Variants of a minibinder against Treponema YhbY

A phenylalanine on a loop of the target, the ribosome assembly RNA-binding protein YhbY from Treponema, stood out in a site otherwise made largely of a glycine-rich loop and acidic side chains. A 76-residue helical minibinder was varied against this site. No assay was run: all structures and binding outcomes described here were computational predictions.

Target sequence: MEINAKQRKFLEKNAQGLNALVQVGGAGVTENQIAQISRLLEEHELIKVKFNEFKDEKRELSNEIAQKTDSTKVRLIGNVLILYRPAKEANDRKFEKDLNKLEK

Starting binder sequence: MNKKEILAYGEEFRKAHYGDYSGAEENDPRARTLARVFMARMREAESEEEKLATLKRFEKKSPPALEVLMQKLKAQ

This is the structural model for those sequences.
């Protein structure tokens, strides 16, 4: 899903108060962690992932995570990755109406 | 990125720096993660100079990850 600058700012603002639900540690990015991130995206739609390790590799790993979870990389700020993925069921979606108003 | 060139570089490095490095790295999640980053950087490199610089940096950073990469390329 591509997002424009207004939509990106909206998601960043909504992420501002969130704690990181996932931390990338010494084992790196694993299949179990990808599955965990995907479940959290389905539940929360907007999450933070923090790089405690692999700080030199965070750009490539952020792209890998977004690709493998079919999510949008909203922003990588310092060592924190912000991801967005709308819930599969339209009735569960928290941000879609607001994002659609910002398409212009 | 040329698979043959990567394998040749990895073998020369292994011979020069740490001899007979066993396959224990195949189960090392850190090494596997770094190998995927290495492949991503090689795919993005636009010149042979950039590719060589990437190989040299990876050599210094994680010899076990380079070995994992070589094993994956051979197993294709």
């Amino acid at each position: 899903m591509e997002i424009n600058a207004k939509q990106r700012k909206f998601l960043e603002k909504n992420a501002q108060g969130l704690n990181a639900l996932v931390q990338v540690g010494g084992a790196g990015v694993t299949e179990n962690q990808i599955a965990q991130i995907s479940r959290l995206l389905e539940e929360h739609e907007l999450i933070k992932v923090k790089f405690n390790e692999f700080k030199d590799e965070k750009r490539e790993l952020s792209n890998e995570i977004a690709q493998k979870t079919d999510s949008t990389k909203v922003r990588l700020i310092g060592n924190v990755l912000i991801l967005y993925r709308p819930a599969k069921e339209a009735n569960d979606r928290k941000f879609e109406k607001d994002l659609n108003k910002l398409e212009k | 990125m040329n698979k043959k060139e990567i394998l040749a570089y990895g073998e020369e490095f292994r011979k020069a720096h740490y001899g007979d490095y066993s396959g224990a790295e195949e189960n090392d999640p850190r090494a596997r993660t770094l190998a995927r980053v290495f492949m991503a950087r090689m795919r993005e490199a636009e010149s042979e100079e950039e590719k060589l610089a990437t190989l040299k940096r990876f050599e210094k950073k994680s010899p076990p990850a380079l070995e994992v990469l070589m094993q994956k390329l051979k197993a294709q």

In the starting model, binder helix 2 lay across the site. Its P29, R30, T33, L34 and V37 covered a patch that included the target's A27, G28, F54 and L61, while its R36, R41 and E44 paired with target E64, E60 and R59, respectively. From helix 3, binder R57 reached target D56, and binder K61 reached target D56 and E57. Every mutation was made in the binder, and each trial was built on and compared with the template, meaning the best design up to that point.

Trial 1 combined T33->W + R36->L + R57->K, and computed binding went down sharply. Binder T33 had nestled against target G28, F54 and L61 and, like binder R36, hydrogen-bonded to the backbone of target V29. The two arginines had formed salt bridges with target E64 and D56. The variant could not be placed reliably, but tryptophan was probably too bulky for the threonine's niche, and leucine offered neither charge nor a hydrogen-bond donor.

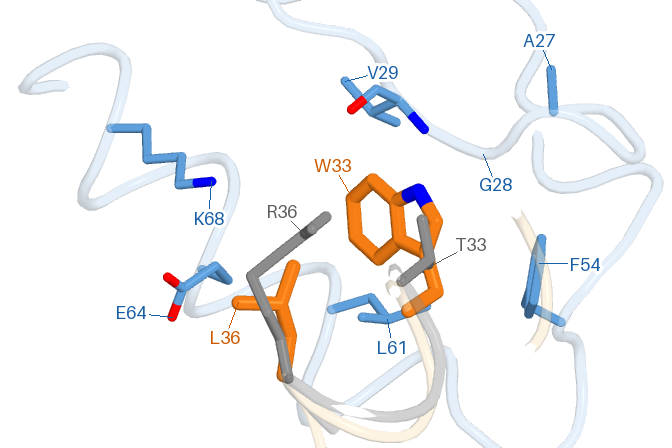
T33->W and R36->L near target G28, V29, F54, L61 and E64, with old side chains gray, new ones orange and target residues blue. Throughout, dashed lines are the polar contacts of just the one model drawn; the description keeps to bonds found in a majority of the models.

In trial 2, Y21->F left computed binding essentially unchanged. The mutation removed a hydroxyl from a binder loop, where neither ring made lasting contact with the target. The template kept its tyrosine.

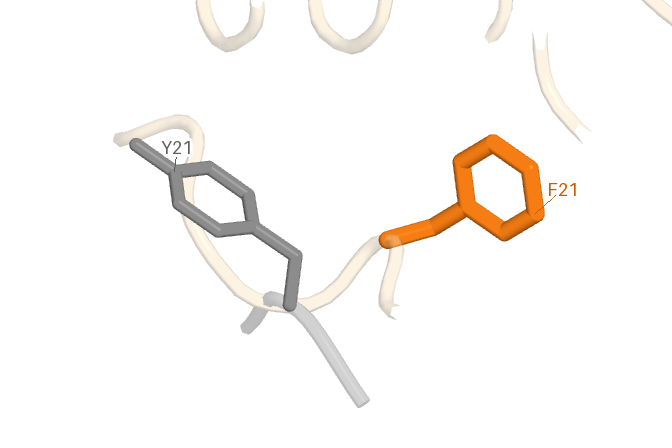
Y21->F, with no target residue near enough to be drawn.

With P29->Y + T33->Y + R41->N in trial 3, computed binding fell steeply. Binder P29 had rested on target A27, and binder R41 had both paired with target E60 and hydrogen-bonded to the backbone of target D56. No dependable binding mode emerged. Tyrosines may have crowded the target's glycine-rich loop, while asparagine lacked arginine's reach and charge.

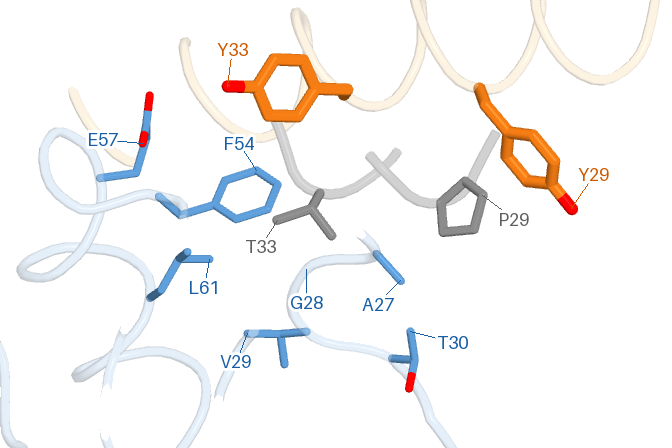
T33->Y and P29->Y, overlaid on the template's pose, near target A27, G28, V29, F54 and L61.

Trial 4, T33->L + L34->N + R41->K, lowered computed binding. Binder L34 had lain against target F54 and E57, and the variant's placement was uncertain. Asparagine was presumably a poorer partner for the aromatic ring, and leucine at binder position 33 had no hydroxyl to offer the target backbone. Lysine preserved only part of arginine's hydrogen-bonding capacity.

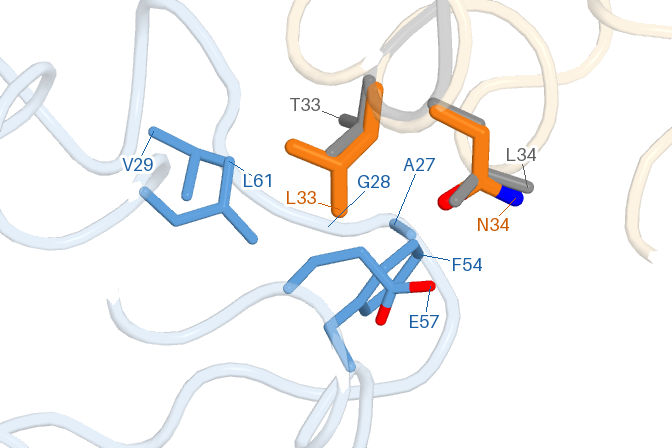
T33->L and L34->N, overlaid on the template's pose, with target V29, F54, E57 and L61.

P29->Y + R41->K + K61->Y made up trial 5, in which computed binding went far down. Tyrosine removed the charge that binder K61 had presented to target D56 and E57. Lysine at position 41 stayed positive but may not have spanned target E60 and the D56 backbone as arginine had. Without a trustworthy model of the complex, these remained inferences.

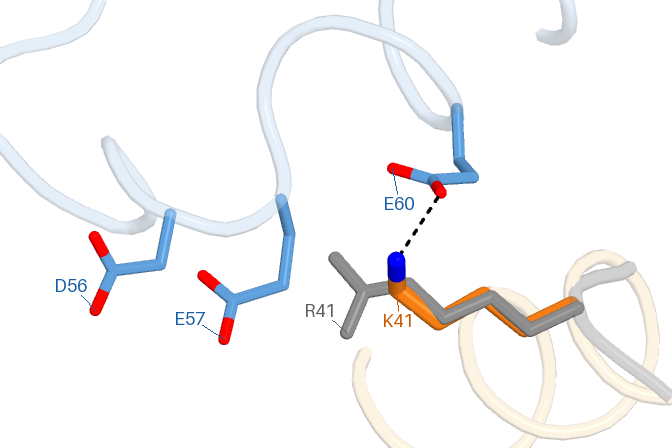
R41->K beside target D56, E57 and E60.

Trial 6 introduced L34->I + A40->N + R41->N and brought a large drop in computed binding. Binder A40 had only grazed target E60, whereas binder R41 had formed a salt bridge with it. The variant found no clear position on the target. Losing that charge and reshaping the side chain next to target F54 could both have contributed.

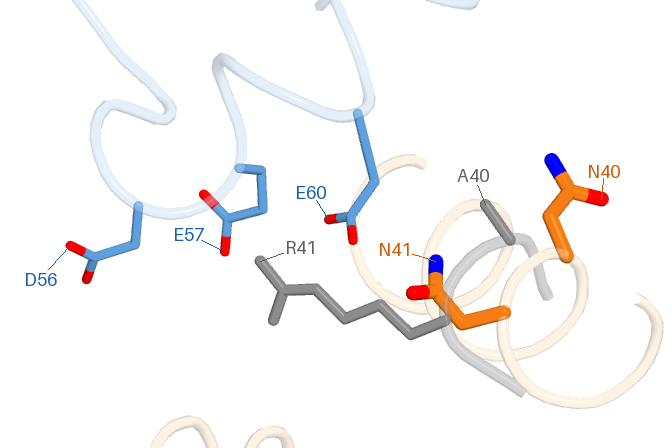
R41->N and A40->N with target D56, E57 and E60.

After P29->L + T33->I + A40->K in trial 7, computed binding went down. Isoleucine retained threonine's branched shape but lacked the hydroxyl suited to the backbone of target V29, and leucine replaced the compact proline beside target A27. Any attraction between the new lysine and target E60 was apparently insufficient, although the new contacts could not be assigned.

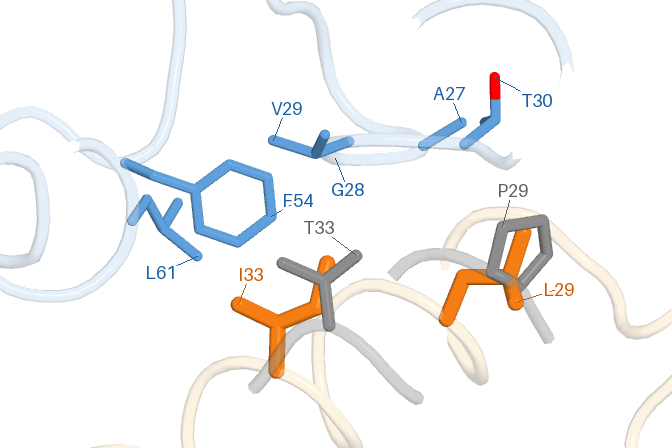
T33->I and P29->L near target A27, G28, V29, F54 and L61.

The single mutation L34->V, in trial 8, reduced computed binding. Leucine had touched target F54 and E57, and with valine the binder no longer had a well-defined placement. Since both residues are hydrophobic, the result suggested that length and shape mattered here. Valine is shorter, and its branching next to the backbone also suits a helix less well.

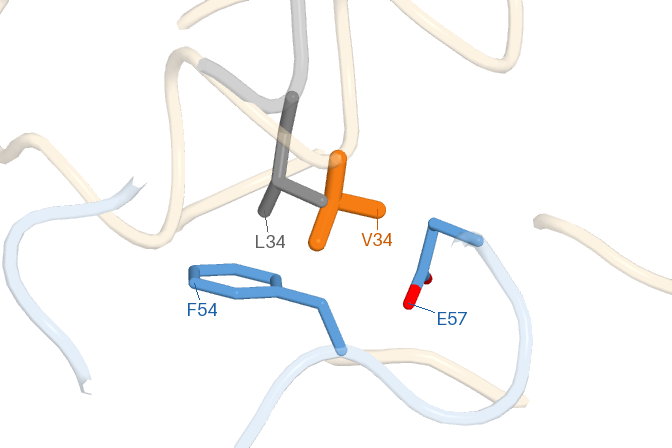
L34->V beside target F54 and E57.

Trial 9 tested R30->E + R41->V + R57->S, and computed binding dropped a long way. The arginines had contacted target F54, E60 and D56, and no convincing complex was predicted without them. Removing their positive charges while adding a negative one probably made the binder a poor electrostatic match for this acidic site.

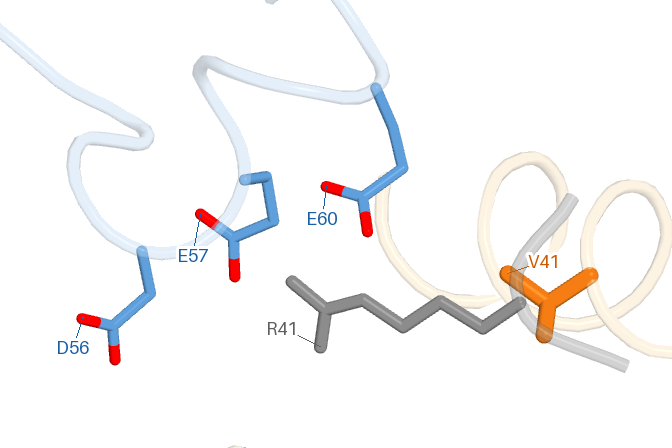
R41->V, overlaid on the template's pose, with target D56, E57 and E60.

For R41->P + R57->Q + K61->R, trial 10, computed binding was much lower. Proline could not reproduce the bonds from binder R41 to target D56 and E60, and it may have distorted helix 2. Glutamine removed another charge facing target D56. The arrangement of the chains was too uncertain to show what the new arginine did.

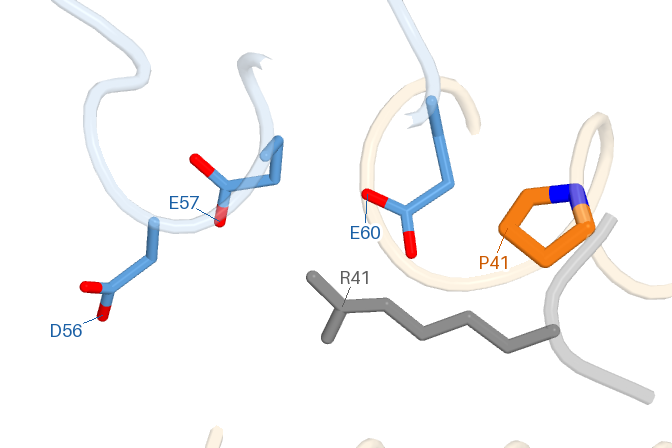
R41->P, overlaid on the template's pose, near target D56, E57 and E60.

In trial 11, T33->S + E44->T + R57->M sent computed binding sharply down. Serine kept the hydroxyl of binder T33 but lacked the methyl group that probably helped fill the space by target F54 and L61. The other mutations removed the charges that had paired with target R59 and D56. The complex was poorly defined, and these effects could not be separated.

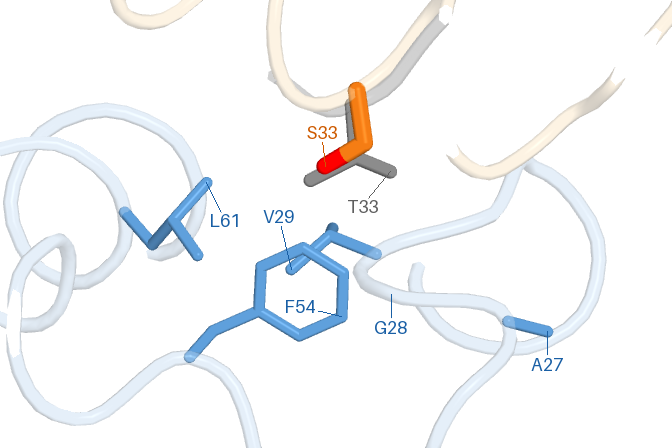
T33->S, overlaid on the template's pose, with target G28, V29, F54 and L61.

Trial 12 made the mutation Y18->P, and computed binding went up. Neither residue at this binder loop position held a steady contact with the target, so direct contacts did not explain the gain. Proline may have favored a useful loop shape by restricting the backbone. The variant became the template. In its model, binder T33 also hydrogen-bonded to the backbone of target A27, and binder R57 had no stable partner on the target.

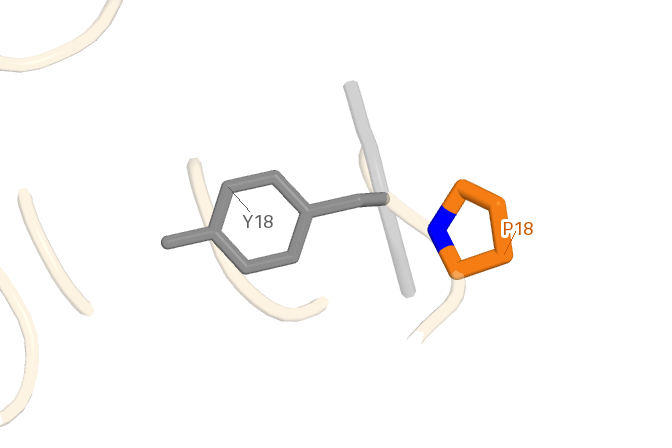
Y18->P, with no target residue close enough to appear.

With R36->I + A40->V + E44->D in trial 13, computed binding declined. Isoleucine still touched target E64 but gave up arginine's salt bridge to it and the hydrogen bond to the target V29 backbone. Aspartate, shorter than glutamate, no longer paired with target R59, and binder T33 lost its bond to target A27. Valine made fuller contact with target E60 than alanine had, which apparently did not offset these polar losses.

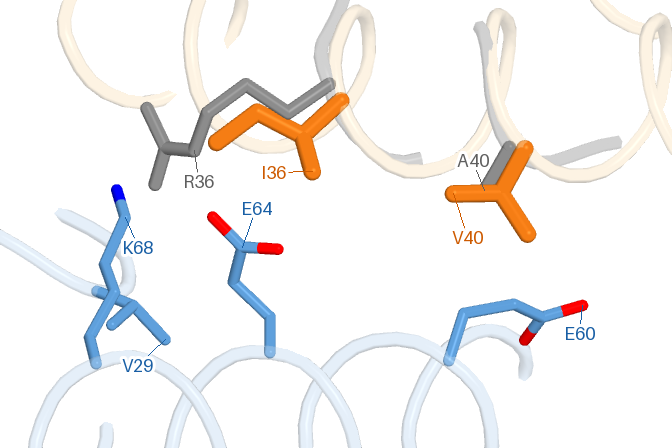
R36->I and A40->V with target V29, E60, E64 and K68.

R30->Y + R41->Y + K61->R, in trial 14, cut computed binding heavily. Binder R30 had leaned on target F54, while binder R41 and K61 had engaged the acidic group of target D56, E57 and E60. The new contacts were unresolved, but a rigid, neutral tyrosine seemed an unlikely substitute for arginine among those carboxylates.

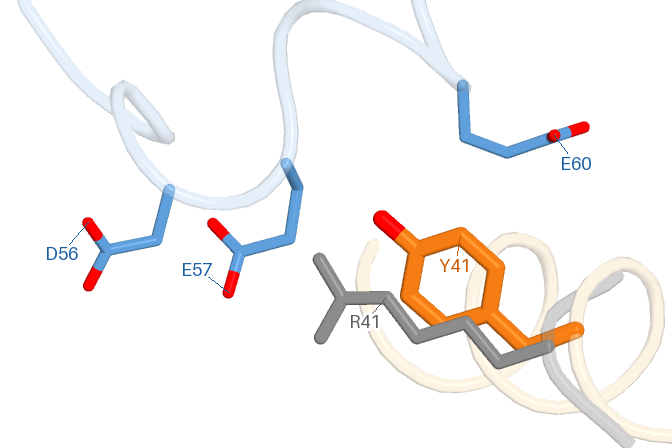
R41->Y beside target D56, E57 and E60.

Trial 15 joined T33->S + R36->N + V37->L, with a steep fall in computed binding. Binder V37 had fitted among target E57, E60 and L61, where leucine may have been too large. Serine and asparagine shortened the side chains that had held the backbone of target V29. No reliable placement was obtained to distinguish these explanations.

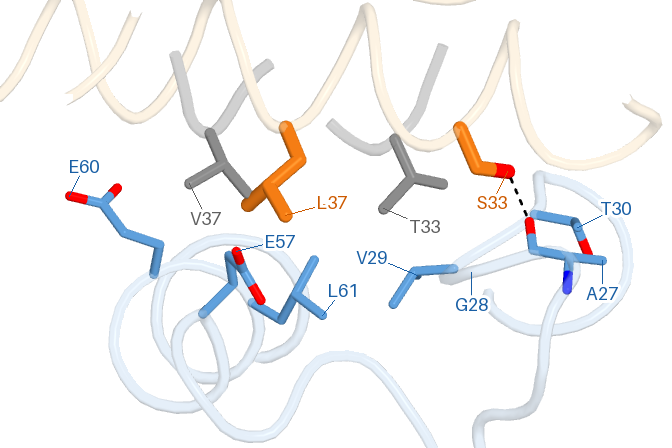
T33->S and V37->L near target G28, V29, E57, E60 and L61.

In trial 16, F38->G + E48->D + R57->Y sent computed binding sharply up. On helix 3, the new Y57 hydrogen-bonded to target E57, whereas the template's arginine had made no lasting contact. Binder positions 38, in helix 2, and 48, in helix 3, had no steady target contact before or after, and binder T33 lost its bond to target A27. The tyrosine hydroxyl, a good donor to a carboxylate, offered the most visible explanation, but removing the bulky F38 might also have changed how the helices settled. No mutation was tested alone, and all three passed into the new template.

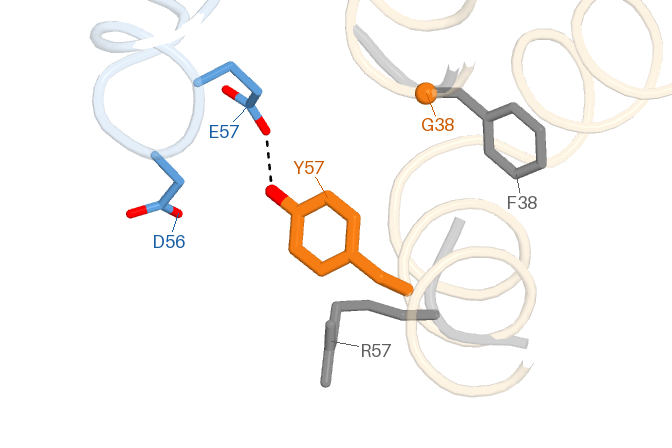
R57->Y and F38->G with target D56 and E57.

Trial 17 applied R30->F + L34->K + Y57->S, and computed binding went down by a wide margin. Binder R30 and L34 had both lain against target F54, and binder Y57 had bonded to target E57. The variant had no well-supported placement. Serine was probably too short to keep that bond, while a rigid ring and a charged lysine may have disturbed the fit around the target's phenylalanine.

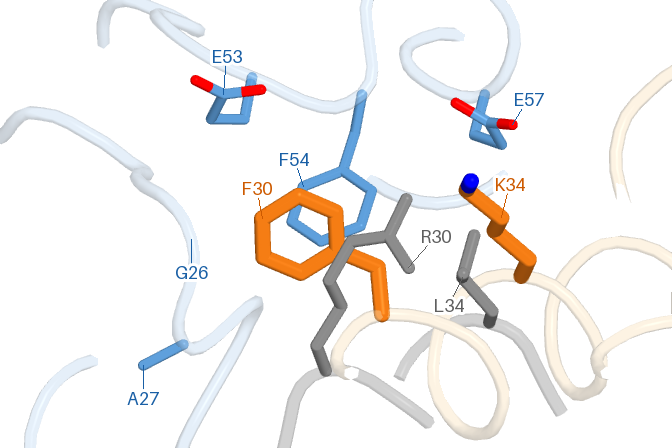
R30->F and L34->K near target G26, A27, E53, F54 and E57.

P29->D + L34->R + R36->Y, in trial 18, greatly lowered computed binding. Binder D29 touched target T30 in place of A27, binder R34 stayed against target F54 and paired with target E57, and binder R30 gained contacts with target G26 and A27. However, binder K61 lost its salt bridge to target E57, so the new pairing may merely have displaced an old one. Binder Y36 still touched target E64, but without the salt bridge or the hydrogen bond to the target V29 backbone.

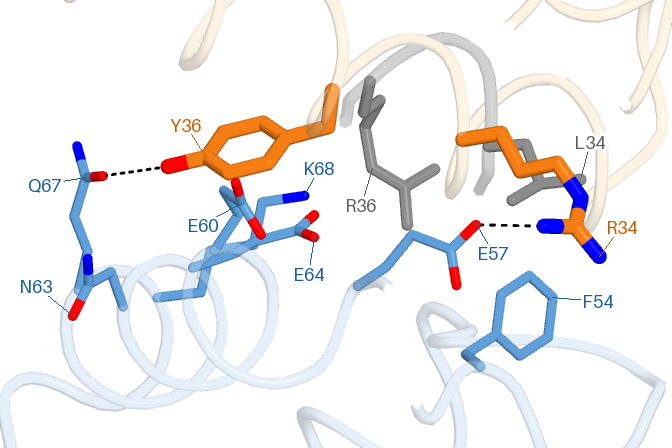
R36->Y and L34->R with target F54, E57, E60, E64 and K68.

The best design overall was the trial 16 variant, which carried Y18->P + F38->G + E48->D + R57->Y. Its computed binding was far above that of the starting design, and its interface was predicted with confidence.

Final binder sequence: MNKKEILAYGEEFRKAHPGDYSGAEENDPRARTLARVGMARMREAESDEEKLATLKYFEKKSPPALEVLMQKLKAQ

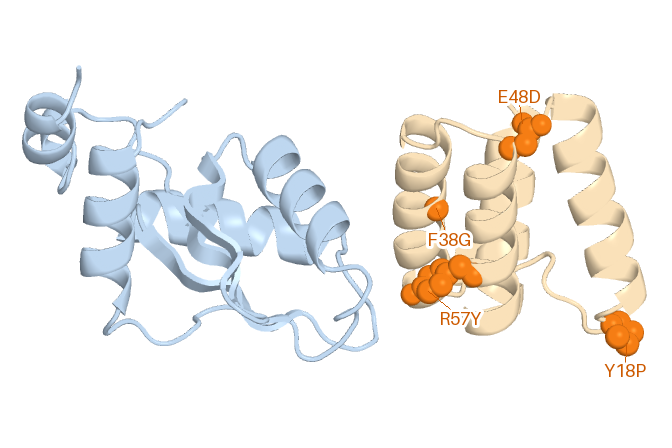
The whole final complex, with the target pale blue, the binder pale orange and the side chains that differ from the start as orange spheres.

Taken together, the predictions favored a binder helix with closely fitting side chains at the center of the site. These were threonine at position 33, combining contact with target F54 and L61 with a hydrogen bond to the target V29 backbone, leucine at 34 against target F54, and valine at 37 beside target L61. Binder P29 and R30 covered target A27 and F54 at one end. Around this center, the models preferred long polar side chains: binder R36 for target E64 and the V29 backbone, binder R41 for target E60 and the D56 backbone, binder E44 for target R59, and binder Y57 and K61 for target E57. Away from the interface, they favored proline at binder position 18, while G38 and D48 were supported only in company with Y57.

The predictions disfavored variants that enlarged or trimmed binder T33, replaced L34, exchanged R36 or R41 for shorter or neutral residues, or stripped several positive charges from the face meeting the acidic patch. Among these interface preferences, only leucine over valine at position 34 rested on a single mutation. The rest were inferred from combined mutations and their modelled contacts, which pointed to a snug fit beside target F54, bordered by side chains long enough to reach the target's carboxylates and exposed backbone.